Substitutions in a nanobody against a Streptomyces allene oxide cyclase barrel-like protein

The target is an allene oxide cyclase barrel-like domain-containing protein from Streptomyces, possibly a single domain of it.

Target sequence: MQQTRFSANSEGSPAQGDRTVFRSLLFDTDDKNQVGETDGTCTTTTVENGGAEECVVTYTLAGGRLSVQGMVFGVLTTGRPTLPPPSFDNAITGGTGEFDQARGQVHADTIGTGKRRCTIDLDR

Starting nanobody, numbered sequentially along the chain: QVQLQESGGGLVQAGGSLRLSCAASGQTRNIIRMGWFRQAPGKEREFVALIELISGKTYYADSVQGRFTISRDNAETTVYLQMNSLKPEDTAVYYCAAKLLFSLLNSNGYDYWGQGTQVTVSS

All structures and outcomes here are computed predictions, and none has been measured.

The first step is Asn30Arg in the binder's CDR1, where the asparagine only grazes the target's Arg124. The predicted effect is negative. The complex can no longer be modelled with confidence, perhaps because a positive charge now sits near Arg124. The starting design remains the template.

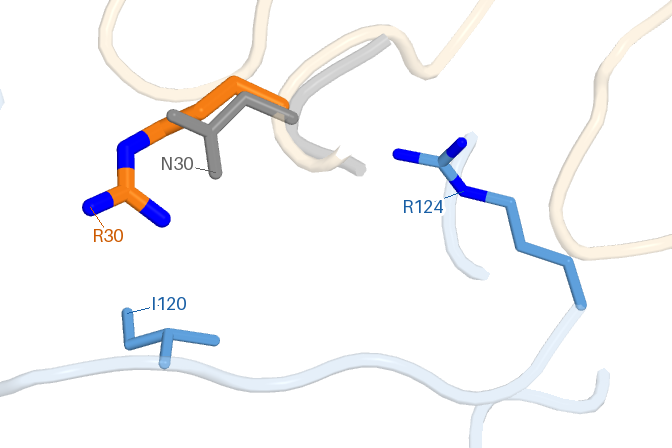
Asn30Arg beside target Ile120 and Arg124, with the old side chain gray, the new one orange and target residues blue. These views use one predicted model apiece and draw its polar contacts as dashes; a bond that most other predictions lack is treated as absent in the text.

Glu52Leu changes a CDR2 glutamate that lies against the target's Glu98, close to its like charge. Here the predicted effect is positive, and the variant becomes the template. Leucine still packs on Glu98, while binder Lys99 loses its packing there but keeps its salt bridge. Relief of repulsion between the acids is the likely reason.

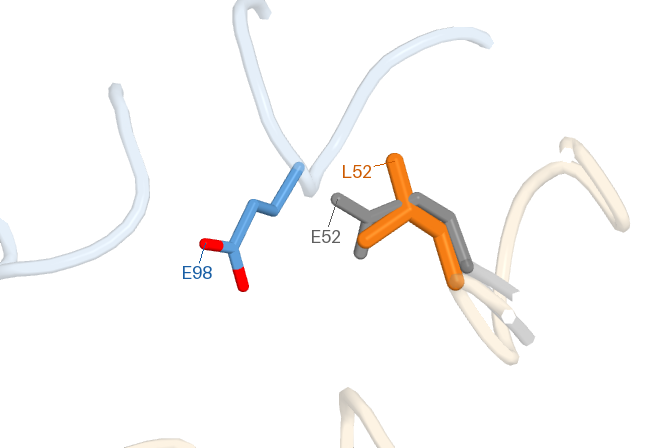
Glu52Leu next to target Glu98.

In CDR3, Leu105Phe replaces a leucine resting on the target's strand residue Val35. The predicted effect is neutral, so the template stays. Phenylalanine spreads over target Gln34 through Glu37, Thr60 and Leu61, with a backbone-to-backbone hydrogen bond to Gln34. Binder Lys99 also packs on target Ala62 and bonds to its backbone. The contacts do not explain why this wider footprint brings no gain.

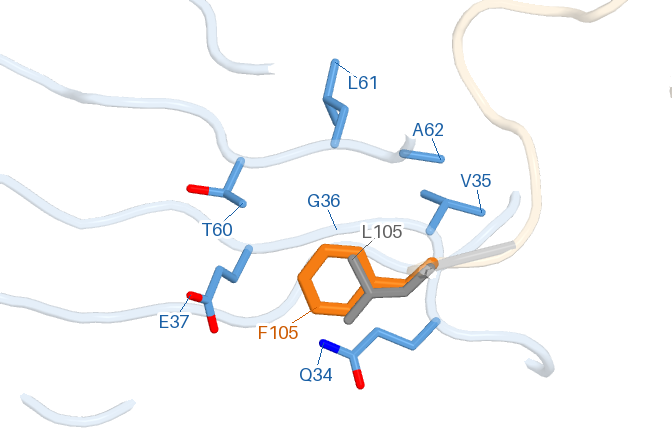
Leu105Phe with target Gln34 through Glu37 and Thr60 through Ala62.

Ile54Gly removes a CDR2 side chain that packs against the target's Phe99, Ala102 and Leu122. The predicted effect is strongly negative, and no reliable binding arrangement emerges. Isoleucine probably anchors the loop on this hydrophobic patch, which glycine would leave uncovered while making the backbone more flexible.

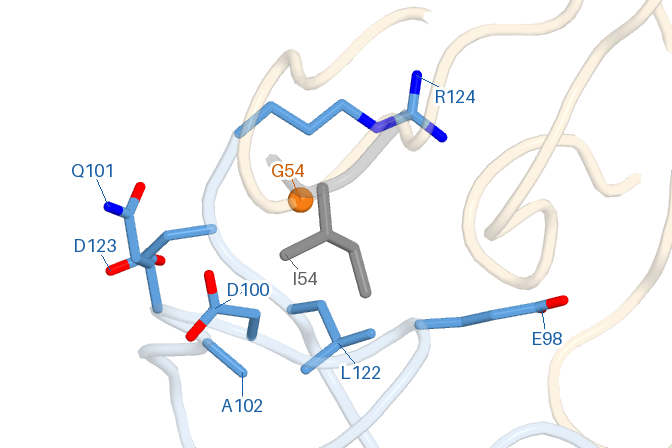
Ile54Gly near target Glu98, Ala102 and Leu122.

Lys57Arg exchanges the CDR2 residue that forms a salt bridge with target Asp100. This is neutral in the prediction and is not carried forward. Arginine keeps the bridge, and binder Leu105 picks up target Leu61. Either positive side chain appears to serve.

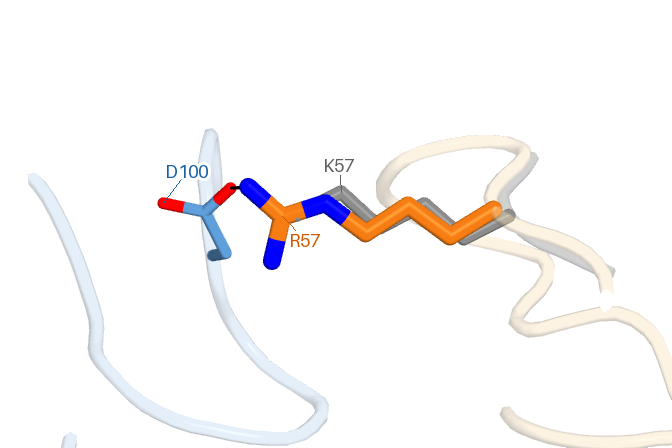
Lys57Arg facing target Asp100.

Next comes Asn106Phe, at a CDR3 position that just brushes target Ala62. Again the predicted effect is neutral, and the template is unchanged. The ring finds no lasting partner, although neighboring Leu105 gains target Gly36 and Leu61. Position 106 seems too peripheral for a hydrophobic group to help.

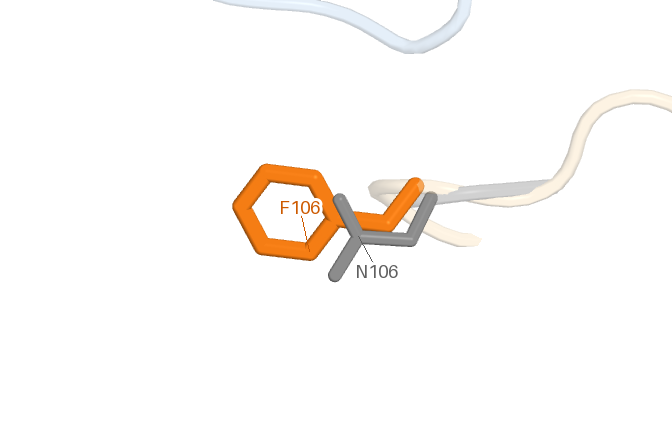
Asn106Phe, with no target residue near enough to draw.

Leu101Phe+Phe102Val alters adjacent CDR3 residues. The leucine touches target Leu61, Phe99, Ile120 and Leu122, and the phenylalanine touches Val35 and Ile120. Together they have a neutral predicted effect and are not kept. Binder Phe101 retains only target Phe99 and Ile120, Val102 retains only Val35, and Ile54 loses Leu122. This hydrophobic surface may tolerate some redistribution of bulk, though neither substitution is tested alone.

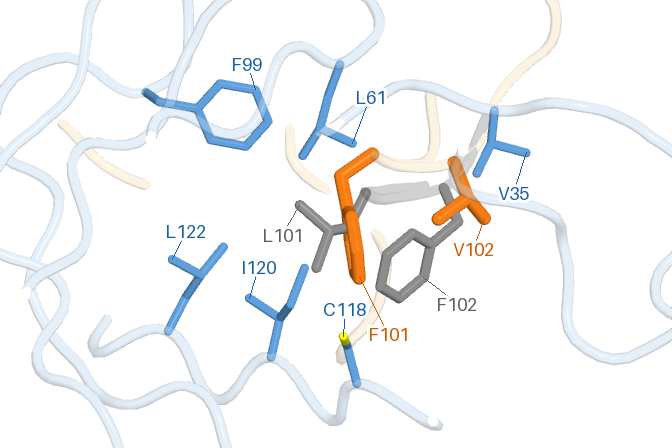
Leu101Phe+Phe102Val among target Val35, Leu61, Phe99, Ile120 and Leu122.

Ile54Tyr returns to the CDR2 isoleucine seated on target Phe99, Ala102 and Leu122. The result is a large negative predicted effect, with no dependable model of the complex. Tyrosine is probably too bulky or too polar for the site. Taken with glycine, it suggests that the patch needs a closely fitting hydrophobic side chain.

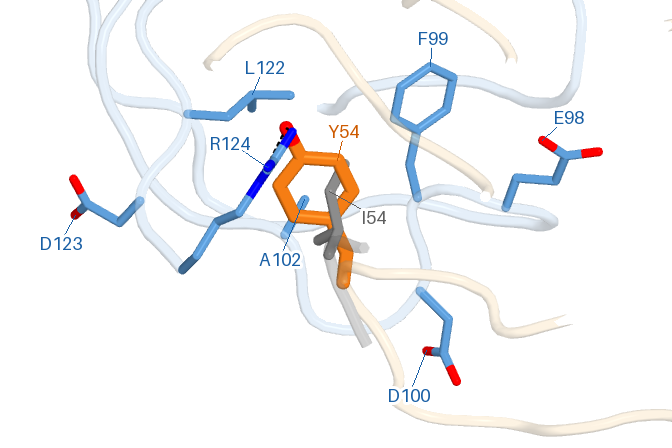
Ile54Tyr near target Phe99, Ala102 and Leu122.

Lys99Leu replaces the CDR3 lysine that forms a salt bridge with target Glu98. Its predicted effect is negative. Leucine packs against the glutamate but cannot balance its charge, which likely accounts for the loss.

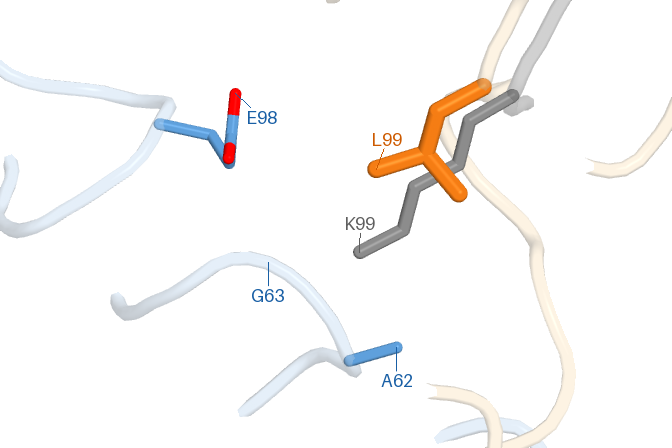
Lys99Leu beside target Ala62, Gly63 and Glu98.

Arg29Glu+Arg33Tyr changes two CDR1 arginines. Arg29 makes a salt bridge with target Asp121 and a backbone hydrogen bond to Arg124, while Arg33 packs on Glu98 and pairs with its charge. For this pair the predicted effect is strongly negative, and the binder's placement becomes uncertain. Giving up both salt bridges and putting an acid near Asp121 could explain this, but the substitutions' shares cannot be separated.

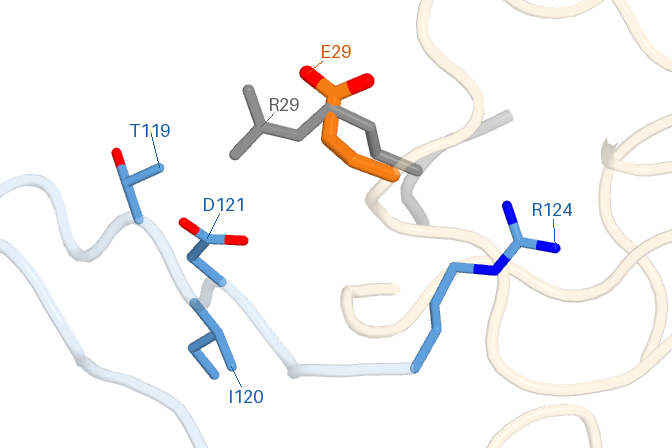
Arg29Glu near target Thr119, Ile120, Asp121 and Arg124.

Ile31Tyr+Leu53Asn involves residues near the target's terminal Arg124. Ile31 in CDR1 has a backbone hydrogen bond to it, and Leu53 in CDR2 makes only glancing contact. The combination has a negative predicted effect. Tyr31 holds no stable contact with the target, and Asn53 remains marginal. The lost hydrogen bond may matter, as might a change in how the loops support each other, so neither substitution can be singled out.

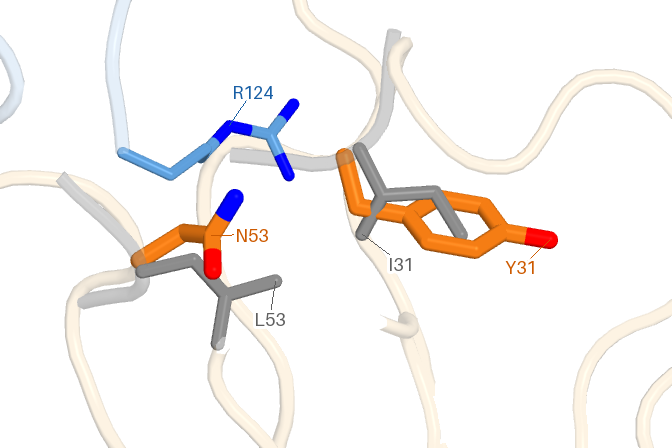
Ile31Tyr+Leu53Asn around target Arg124.

Leu105Tyr revisits the CDR3 leucine on target Val35. The predicted effect comes out neutral, and leucine stays. Tyrosine packs on target Gln34, Val35, Gly36 and Thr60, bonds backbone to backbone with Gln34, and hydrogen-bonds to Glu37. Binder Lys99 gains packing on target Ala62 and Glu98 and a bond to the Ala62 backbone. As with phenylalanine, there seems to be room for a ring, but filling it is not enough on this template.

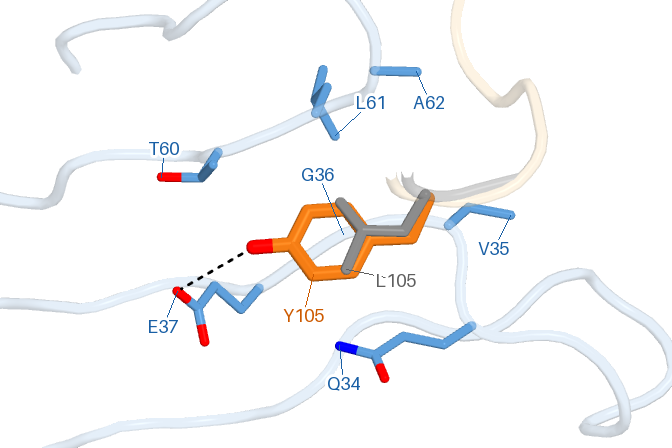
Leu105Tyr with target Gln34 through Glu37 and Thr60 through Ala62.

Arg33Ile replaces the CDR1 arginine that packs on target Glu98 and forms a salt bridge with it. With a neutral predicted effect, it is not adopted. Isoleucine keeps the packing without the bridge, and binder Leu52 loses contact with Glu98. The charge at position 33 therefore looks dispensable, possibly because binder Lys99 still pairs with the same glutamate.

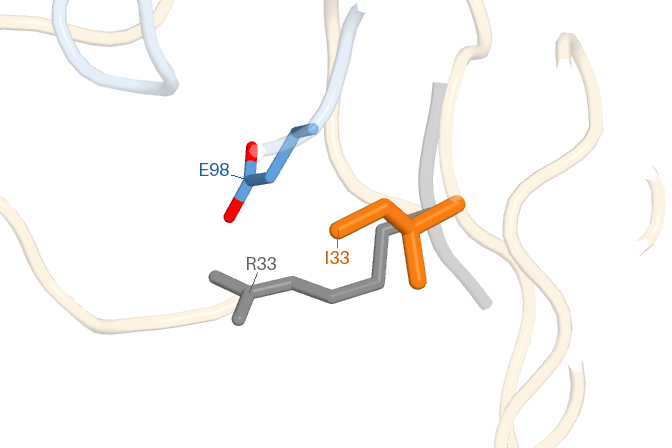
Arg33Ile next to target Glu98.

Phe102Tyr adds a hydroxyl to the CDR3 ring that lies on target Val35 and Ile120. The predicted effect is positive, and this design becomes the template. Tyrosine keeps Ile120 but no longer packs on Val35. These contacts alone do not account for the gain, though the hydroxyl may suit the polar backbone of the Ile120 strand.

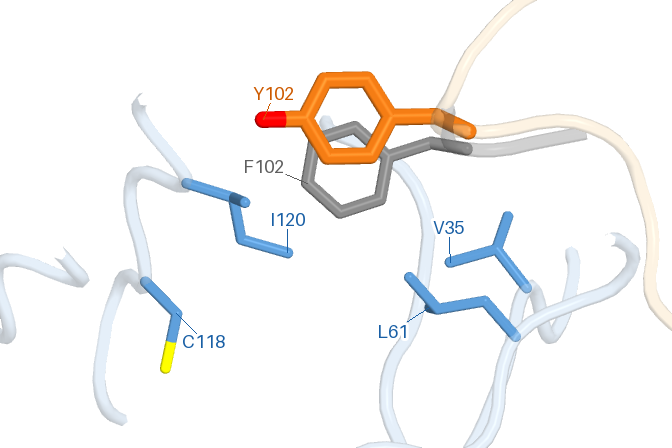
Phe102Tyr among target Val35, Leu61, Cys118 and Ile120.

Ser103Phe enlarges a CDR3 residue that only skims target Val35 and Ala62. This substitution has a strongly negative predicted effect. The ring achieves no better contact, and binder Leu105 loses a backbone hydrogen bond with target Gln34 that it makes in the current template. The bulk probably disturbs the shape of the loop.

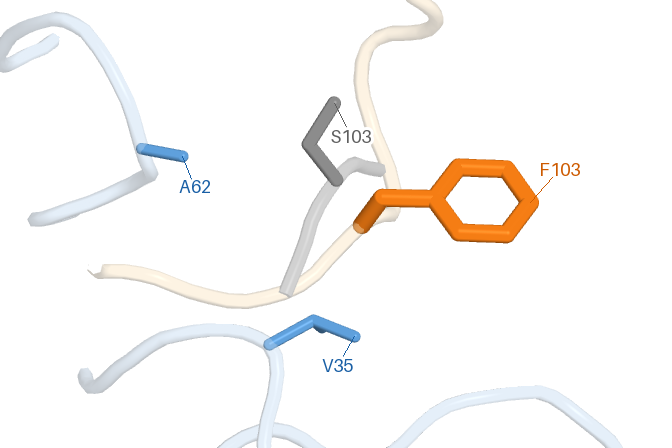
Ser103Phe near target Val35 and Ala62.

Arg33Lys+Leu105Phe pairs substitutions in CDR1 and CDR3. Arg33 has its packing and salt bridge with target Glu98, and Leu105 now covers Gln34, Val35, Gly36 and Leu61, with the backbone bond to Gln34. Their joint predicted effect is positive, and both enter the template. Lysine preserves the Glu98 contacts, and phenylalanine extends the packing to Glu37 and Thr60. Binder Lys99 gains a hydrogen bond to the target's Ala62 backbone, while Ile32 lets go of Glu98. Leu105Phe alone was neutral before Tyr102 was present, so the gain could come from the lysine, from the ring in its new setting, or from both.

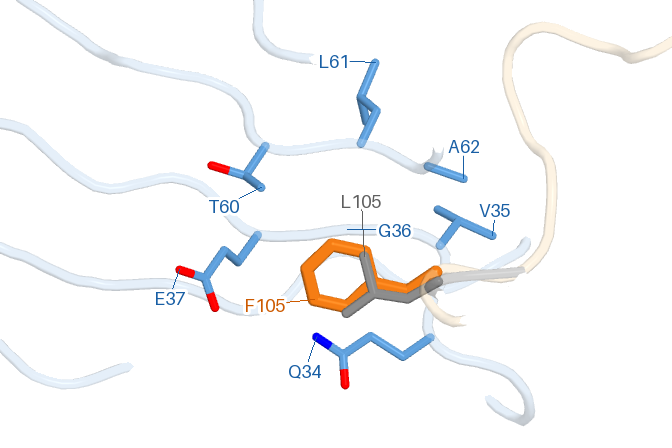
Leu105Phe against target Gln34 through Glu37 and Thr60 through Ala62.

The best design overall is thus Arg33Lys+Glu52Leu+Phe102Tyr+Leu105Phe. It is predicted to bind far better than the start, with moderate confidence in the modelled interface. In this model, binder Tyr102 also hydrogen-bonds to the backbone of target Ile120.

Final sequence: QVQLQESGGGLVQAGGSLRLSCAASGQTRNIIKMGWFRQAPGKEREFVALILLISGKTYYADSVQGRFTISRDNAETTVYLQMNSLKPEDTAVYYCAAKLLYSLFNSNGYDYWGQGTQVTVSS

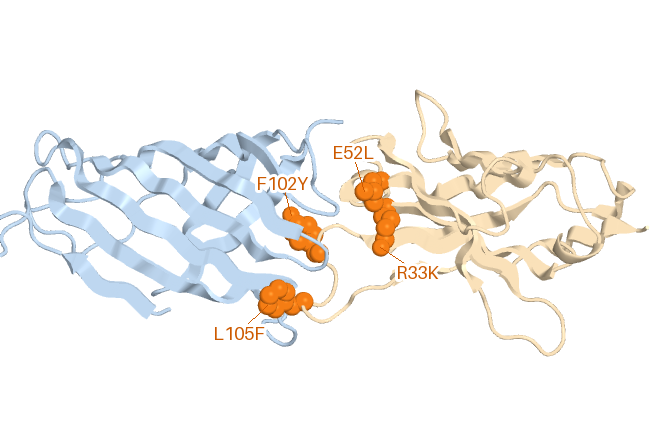
The whole final complex, with the target pale blue, the binder pale orange and side chains that differ from the start as orange spheres.

For this target, the predictions favor hydrophobic packing flanked by positive charges. Binder Ile54 fits the patch at target Phe99, Ala102 and Leu122, and Leu101 extends the cover to Ile120. Tyrosine is preferred to phenylalanine at binder position 102. Position 105 accepts leucine or an aromatic ring along target Gln34 to Glu37, with phenylalanine part of the best combination.

Around target Glu98, the predictions favor lysine at binder position 99 and an uncharged leucine at 52, while 33 is more permissive. Lysine or arginine at 57 suits target Asp100. Binder Arg29 and Ile31, which hold target Asp121 and Arg124, appear worth keeping, though each was changed only as part of a pair. The models disfavor an acid at binder position 52, arginine at 30, glycine or tyrosine at 54, leucine in place of the charge at 99, and a bulky ring at 103.